# Fitting a minibinder to a tail assembly chaperone

The target is a tail assembly chaperone from Burkholderiales: MSTILNRAAILAANDLATVTVDVPEWGGAVIIRSMTGAQRDAYETSLMTKDVSGRYTIDTENMRAKLVIFTAVDETGTPLFTPDDLSALVGKNAAVIERLFVTAQRINGLSKDAVADAEKNSVSGQPDASASGSPQPSA

The starting binder has 75 residues: MSKKKLKKKKLKLKKADKIADKIIKLAKENGIQINPEALYKLVRSGAKKGVDQVPLLESLLELVKKIKKKKKKSQ

Structure prediction before any mutation:
Amino acid sequence: MSTILNRAAILAANDLATVTVDVPEWGGAVIIRSMTGAQRDAYETSLMTKDVSGRYTIDTENMRAKLVIFTAVDETGTPLFTPDDLSALVGKNAAVIERLFVTAQRINGLSKDAVADAEKNSVSGQPDASASGSPQPSA
Amino acid sequence: MSKKKLKKKKLKLKKADKIADKIIKLAKENGIQINPEALYKLVRSGAKKGVDQVPLLESLLELVKKIKKKKKKSQ
């Protein structure tokens, strides 16, 4: 029987998921965390820019790197990057940025894994283990 | 690859394309610049990796709608 939460319990709960992504190209791993509502709004707003004529532009070209900026954290949960790091990140290996981006999309509900969904429907051999208890240690 | 899995993958690509088309059309109608090639590249690269981009595209469509609403208020 579930307990009905009060204000204090809700505000104290740690509800942000993390996934550690191996990046052998950089010699280590990166922690990707789900965004708060405020961070999600800031990310979406960051994609909306104005040119010198006052015309709105949607930044589809940098949206991958920007999502990495908003989701990459250190072991204490502190953001690794600020928006000022955008040009440096767009200079990195594109396949690595894409790998981080795909993970960030998934844990933030900005994608679904179409292949994994189809395989789960047709083959039930994979246990659903650790979906809720993400293992913290990687090798 | 089974025919069922291939058909499902093709259907998701069509849905993502339709949302991308809607984003581009609505942006044009409201004086919002968007790079169509970058948007379609997102759709195509996702399909190659088995990533369903529809949720991201729907979020972008909502962003376009928010900008449209802001422009109407500012007149």
């Amino acid at each position: 029987m579930s307990t009905i939460l009060n204000r204090a319990a809700i505000l104290a709960a740690n509800d942000l998921a993390t996934v550690t992504v191996d990046v052998p190209e950089w010699g280590g791993a990166v922690i990707i965390r789900s965004m708060t509502g405020a961070q999600r709004d800031a990310y979406e707003t960051s994609l909306m820019t104005k040119d010198v004529s006052g015309r709105y532009t949607i930044d589809t070209e940098n949206m991958r790197a920007k999502l990495v900026i908003f989701t990459a954290v250190d072991e204490t949960g502190t953001p690794l990057f600020t928006p000022d790091d955008l040009s440096a990140l767009v200079g990195k290996n594109a396949a690595v940025i894409e790998r981080l981006f795909v993970t960030a999309q998934r844990i933030n509900g900005l994608s679904k894994d179409a292949v994994a969904d189809a395989e789960k429907n047709s083959v039930s051999g994979q246990p659903d283990a650790s979906a809720s208890g993400s293992p913290q240690p990687s090798a | 690859m089974s025919k069922k899995k291939l058909k499902k993958k093709k259907l998701k690509l069509k849905k993502a394309d339709k949302i991308a088309d809607k984003i581009i059309k609505l942006a044009k109608e409201n004086g919002i610049q968007i790079n169509p090639e970058a948007l379609y590249k997102l759709v195509r690269s996702g399909a190659k990796k088995g990533v369903d981009q529809v949720p991201l595209l729907e979020s972008l469509l909502e962003l376009v709608k928010k900008i449209k609403k802001k422009k109407k208020k500012s007149q």

The site spans helices, strands and loops. A binder loop lies along the target's R55 to I58 strand, the binder's second helix meets target T60 and R64, and its third helix covers target E44, M48, M63 and L110.

Every structure and outcome here is computed, with no laboratory measurement behind it. Each variant is compared with its parent, the best design up to that point.

## 1. Positions 12, 49 and 56

Take K to R at position 12, K to N at position 49 and L to E at position 56. Neither lysine has a steady contact, while L56 rests on target M63 and F101 and makes a backbone hydrogen bond with L110. Does this hurt or help?

It hurts predicted binding. R12 stays free, N49 grazes target E98, and E56 keeps the packing but loses the bond. A charge against greasy side chains may be costly, though no mutation is isolated.

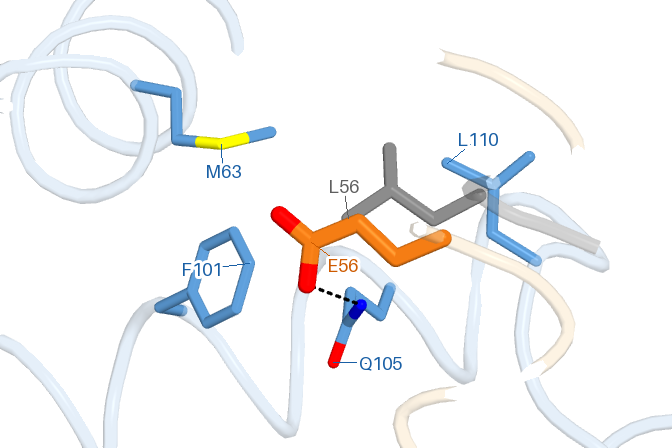
L to E at position 56 near target M63, F101, Q105 and L110, with the old side chain gray, the new one orange and target residues blue. Each close-up shows one of several predicted models, with close polar atoms joined by dashes; a bond that most other predictions lack is treated as absent in the text.

## 2. Position 52

Loop residue D52 brushes target S111, K112 and A114. Does D to Q at position 52 make a stronger or weaker candidate?

Weaker, the prediction suggests. Q52 leans on target D113 instead. Perhaps the short, negative aspartate better suits the stretch around target K112.

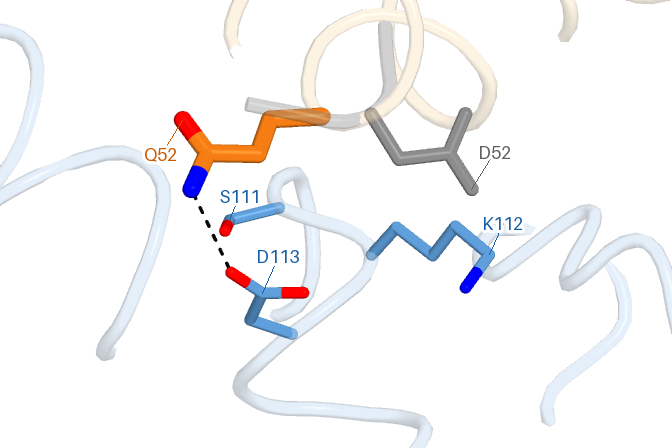
D to Q at position 52 by target S111, K112 and D113, with the old binder overlaid on the new pose.

## 3. Position 39

In the second helix, L39 sits against target T60. Will the target be held less tightly after L to A at position 39?

Yes, far less tightly in the model, which finds no reliable placement for the binder. Leucine's bulk may support the binder's own fold as well as that contact.

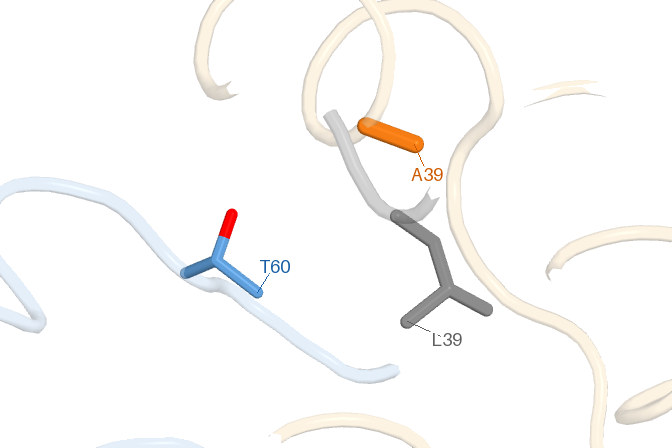
L to A at position 39 beside target T60.

## 4. Positions 34, 50 and 63

Consider I to M at position 34, G to L at position 50 and L to F at position 63. I34 touches target I58 and T60, G50 has no lasting partner, and L63 nestles against target E44, M48 and I58. Would this variant bind less well?

Yes, much less well by prediction, and its position on the target is uncertain. The new residues are all hydrophobic, so shape is a plausible problem, but we cannot say where.

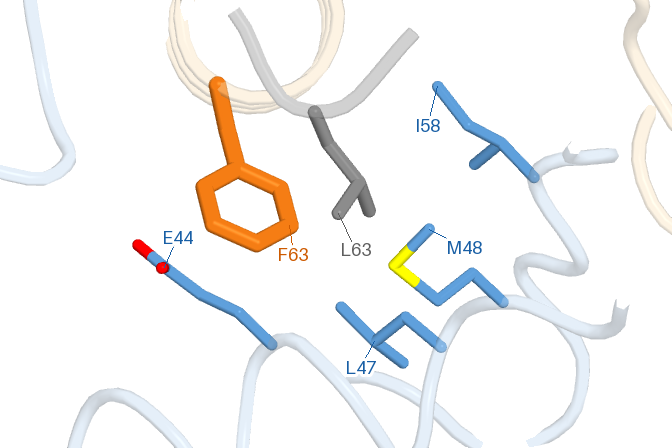
L to F at position 63 among target E44, L47, M48 and I58.

## 5. Positions 32, 39 and 49

Next come I to L at position 32, L to Q at position 39 and K to L at position 49. I32 contacts target Y56 and I58, L39 meets T60, and K49 is free. Will the binder engage more strongly?

No, predicted binding is far weaker, with no trustworthy arrangement. Losing L39 is a suspect, given the alanine result, but either companion could contribute.

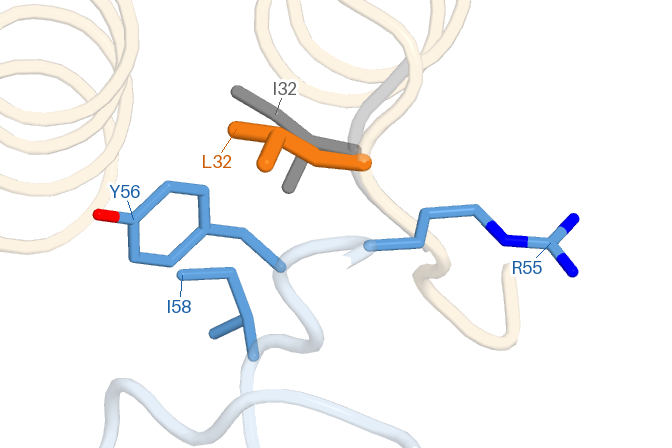
I to L at position 32 near target R55, Y56 and I58, with the variant overlaid on the earlier pose.

## 6. Position 59

S59, in the third helix, only skims target L110. Is S to D at position 59 worse for binding?

Yes, it is predicted to be worse. D59 forms a salt bridge with target R40, but the binder shifts: Q33 leaves target R55, I34 leaves T60, and N35 loses its hydrogen bond to E61. The bridge apparently cannot repay those losses.

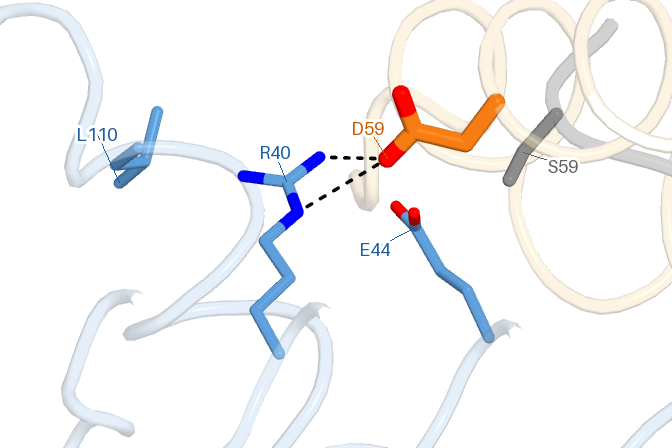
S to D at position 59 near target R40, E44 and L110.

## 7. Position 63

L63 lies against target E44, M48 and I58. Does L to F at position 63, alone, hurt or help?

It hurts predicted binding badly, leaving no convincing complex. This mutation could therefore account for variant 4 by itself. A rigid ring probably fits poorly where leucine sits.

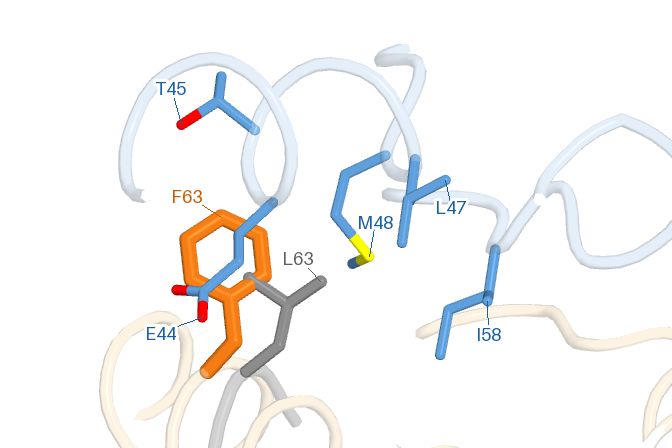
L to F at position 63 among target E44, T45, L47, M48 and I58.

## 8. Positions 50, 51 and 59

Try G to N at position 50, V to Q at position 51 and S to W at position 59. G50 has no steady contact, V51 touches target V102, and S59 grazes L110. Is this candidate stronger or weaker?

Stronger, the model suggests, and it becomes the parent. N50 brushes target K112 to A114, while Q51 keeps V102 and hydrogen-bonds to S111. W59 spreads across target Y43, E44, L47 and L110, with a hydrogen bond to E44. Covering that largely hydrophobic patch probably helps, though the loop mutations may share the credit.

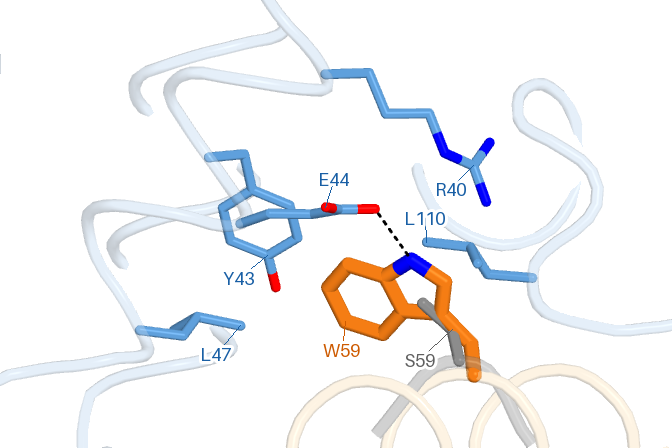
S to W at position 59 by target R40, Y43, E44, L47 and L110, with the old binder overlaid on the new pose.

## 9. Position 59

W59 covers target Y43, E44, L47 and L110 and hydrogen-bonds to E44. Will the target be bound less tightly after W to F at position 59?

No, it is predicted to be bound far more tightly, and this is the new parent. F59 gives up the hydrogen bond but keeps the packing and adds target R40. Elsewhere, binder K49 gains a salt bridge with target E98. The smaller ring seems to seat better, with fit mattering more than the bond.

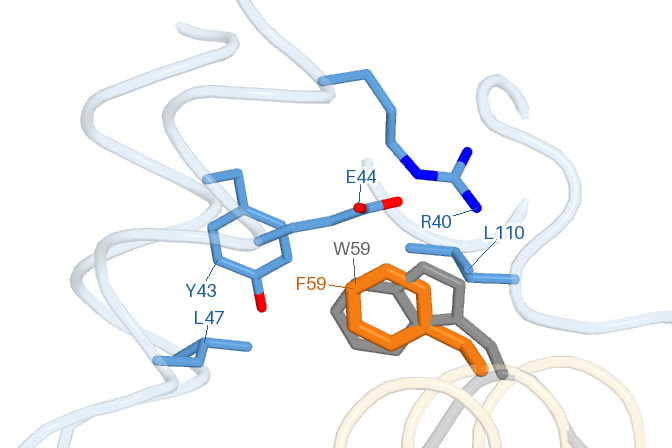
W to F at position 59 by target R40, Y43, E44, L47 and L110, with the old binder overlaid on the new pose.

## 10. Position 55

P55, early in the third helix, rests on target L110, S111 and K112. Would P to W at position 55 bind less well?

Yes, far less well in the prediction. W55 keeps those neighbors and hydrogen-bonds to the target backbone at L110 and S111. But the binder moves, and despite some new packing, N50 loses target A114 and V115 and A38 loses T60. The large ring likely pushes it out of place.

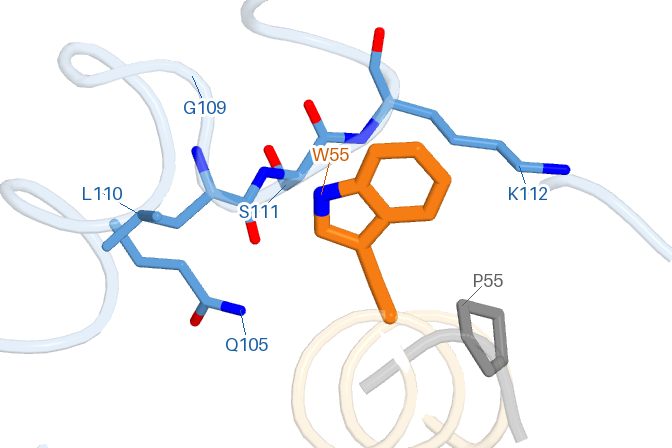
P to W at position 55 near target Q105 and G109 to K112, with the old binder overlaid on the new pose.

## 11. Position 67

I67 lies on target M48, Y56 and I58. Will I to Q at position 67 let the binder engage more strongly?

No, less strongly, as modelled. Q67 loses target I58, which binder I32 picks up, and binder K71 leaves target Y56. A polar amide is probably a poor match for this greasy surface.

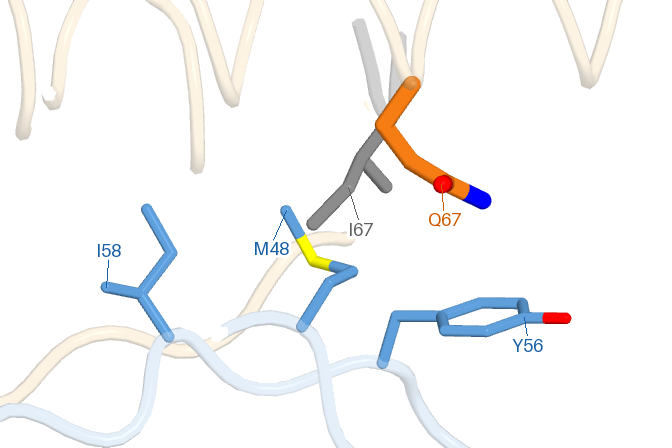
I to Q at position 67 against target M48, Y56 and I58.

## 12. Positions 3, 33 and 51

Take K to M at position 3, Q to Y at position 33 and Q to Y at position 51. K3 is free. Q33 pairs with the target strand through its backbone and hydrogen-bonds to T57. Q51 touches target V102 and S111 and hydrogen-bonds to Q105. Is this variant worse?

Yes, its predicted binding is worse. M3 stays free, Y33 keeps the pairing without the T57 bond, and Y51 retains only V102. Binder K49 loses target E98, and N50 loses A114 and V115. The glutamines' hydrogen bonds may matter, though neither is tested alone.

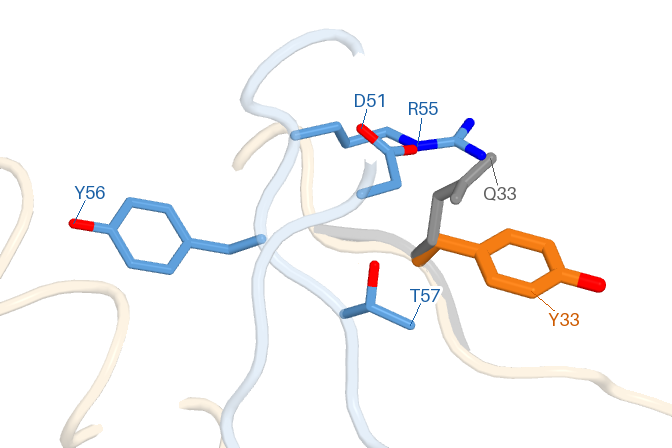
Q to Y at position 33 near target D51, R55, Y56 and T57.

## 13. Position 71

K71, late in the third helix, touches target Y56. Does K to Y at position 71 hurt or help?

Neither, by prediction, so the parent stays. Y71 keeps the contact and hydrogen-bonds to the backbone of target Y56. Binder K70 also reaches Y56, while I32 trades it for I58. These changes may simply cancel.

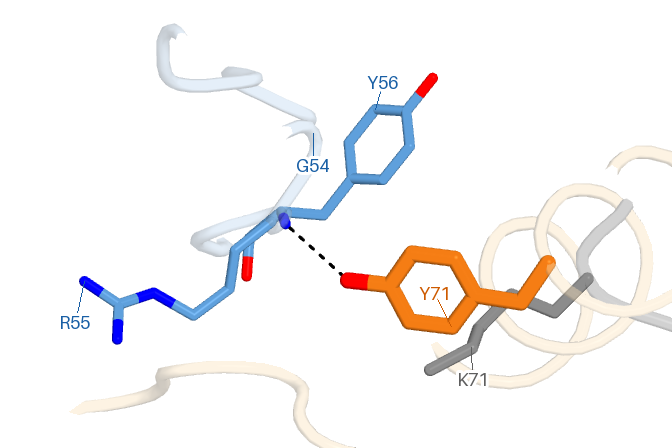
K to Y at position 71 near target G54, R55 and Y56.

## 14. Positions 8, 52 and 67

Consider K to R at position 8, D to N at position 52 and I to Q at position 67. K8 touches target A118, D52 rests on A114 and shares a backbone hydrogen bond with K112, and I67 covers M48, Y56 and I58. Is this candidate stronger or weaker?

Much weaker, the model suggests. R8 and N52 have no steady contacts, and Q67 keeps only target M48. The binder shifts, N50 loses target A114 and V115, and Q51 loses Q105. Since Q67 alone costs less, one or both companions probably add to the damage.

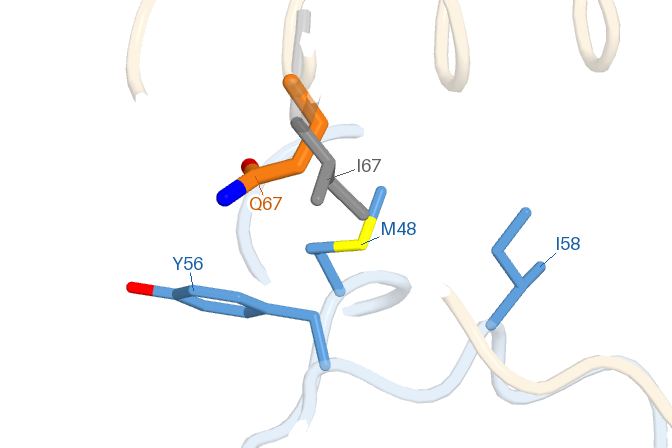
I to Q at position 67 by target M48, Y56 and I58.

## 15. Positions 5, 32 and 67

Try K to S at position 5, I to L at position 32 and I to F at position 67. K5 forms a salt bridge with target E119, I32 touches Y56, and I67 covers M48, Y56 and I58. Will the target be held less tightly?

Yes, far less tightly by prediction. L32 spreads onto target M48, T57 and I58, but S5 has no partner and F67 misses I58. Binder A38 loses target T60, and N50 loses A114 and V115. Either the lost bridge or the reshaped packing could be responsible.

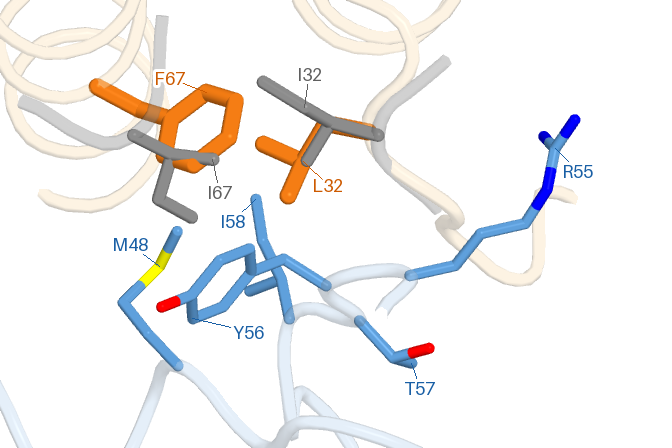
I to L at position 32 and I to F at position 67 near target M48 and R55 to I58.

## 16. Positions 31, 35 and 63

Take G to K at position 31, N to I at position 35 and L to Y at position 63. G31's backbone hydrogen-bonds to target R55, N35 skims T60, and L63 fits against E44, L47, M48 and I58. Would this variant bind less well?

Yes, far less well in the model, which cannot place it with confidence. Another ring at position 63 is a likely cause, although the loop mutations cannot be excluded.

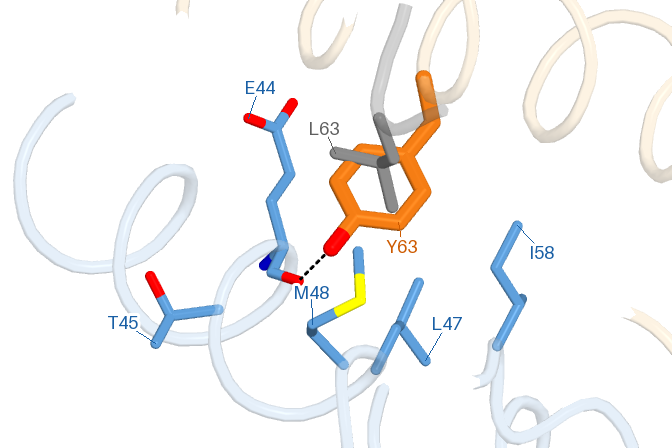
L to Y at position 63 among target E44, T45, L47, M48 and I58.

## 17. Position 41

K41, in the second helix, has no steady target contact. Will K to D at position 41 let the binder engage more strongly?

No, predicted binding is about the same, and the parent stays. D41 forms a salt bridge with target R64, but such a pair may gain little over contact with water.

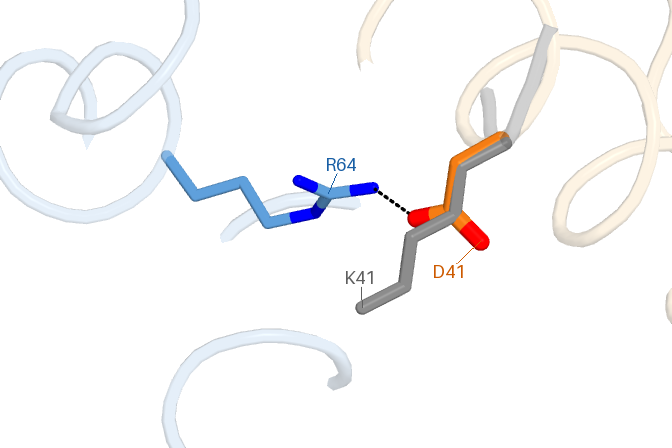
K to D at position 41 beside target R64, with the old binder overlaid on the new pose.

## What the target wants

The best design is variant 9, which carries N50, Q51 and F59 and is predicted to bind far better than the start: MSKKKLKKKKLKLKKADKIADKIIKLAKENGIQINPEALYKLVRSGAKKNQDQVPLLEFLLELVKKIKKKKKKSQ

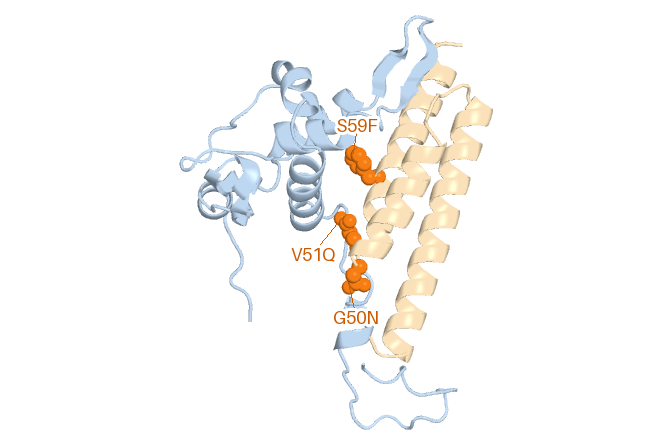
The final complex, with the target pale blue, the binder pale orange and side chains that differ from the start as orange spheres.

The predictions favor a closely fitted hydrophobic face on the binder's third helix. Phenylalanine at position 59 covers target R40, Y43, E44, L47 and L110, doing better than tryptophan. Leucine at 63 and isoleucine at 67 suit target M48 and I58, and compact proline at 55 suits L110 to K112. In the second helix, leucine at 39 is worth keeping, possibly for structural support.

Around this face, the favored design is more polar. Binder Q33 pairs with the target's Y56 to I58 strand, and N50, Q51 and D52 hydrogen-bond with target Q105 and K112 to A114. Binder K5, K12, K49 and K66 meet target E119, D117, E98 and E44, though none of these bridges is tested alone.

The predictions disfavor rings at binder positions 55 and 63, alanine at 39, aspartate at 59 and glutamine at 52 or 67. An added hydrogen bond or salt bridge, as at 71 or 41, need not improve predicted binding, and it can accompany a loss when the binder shifts.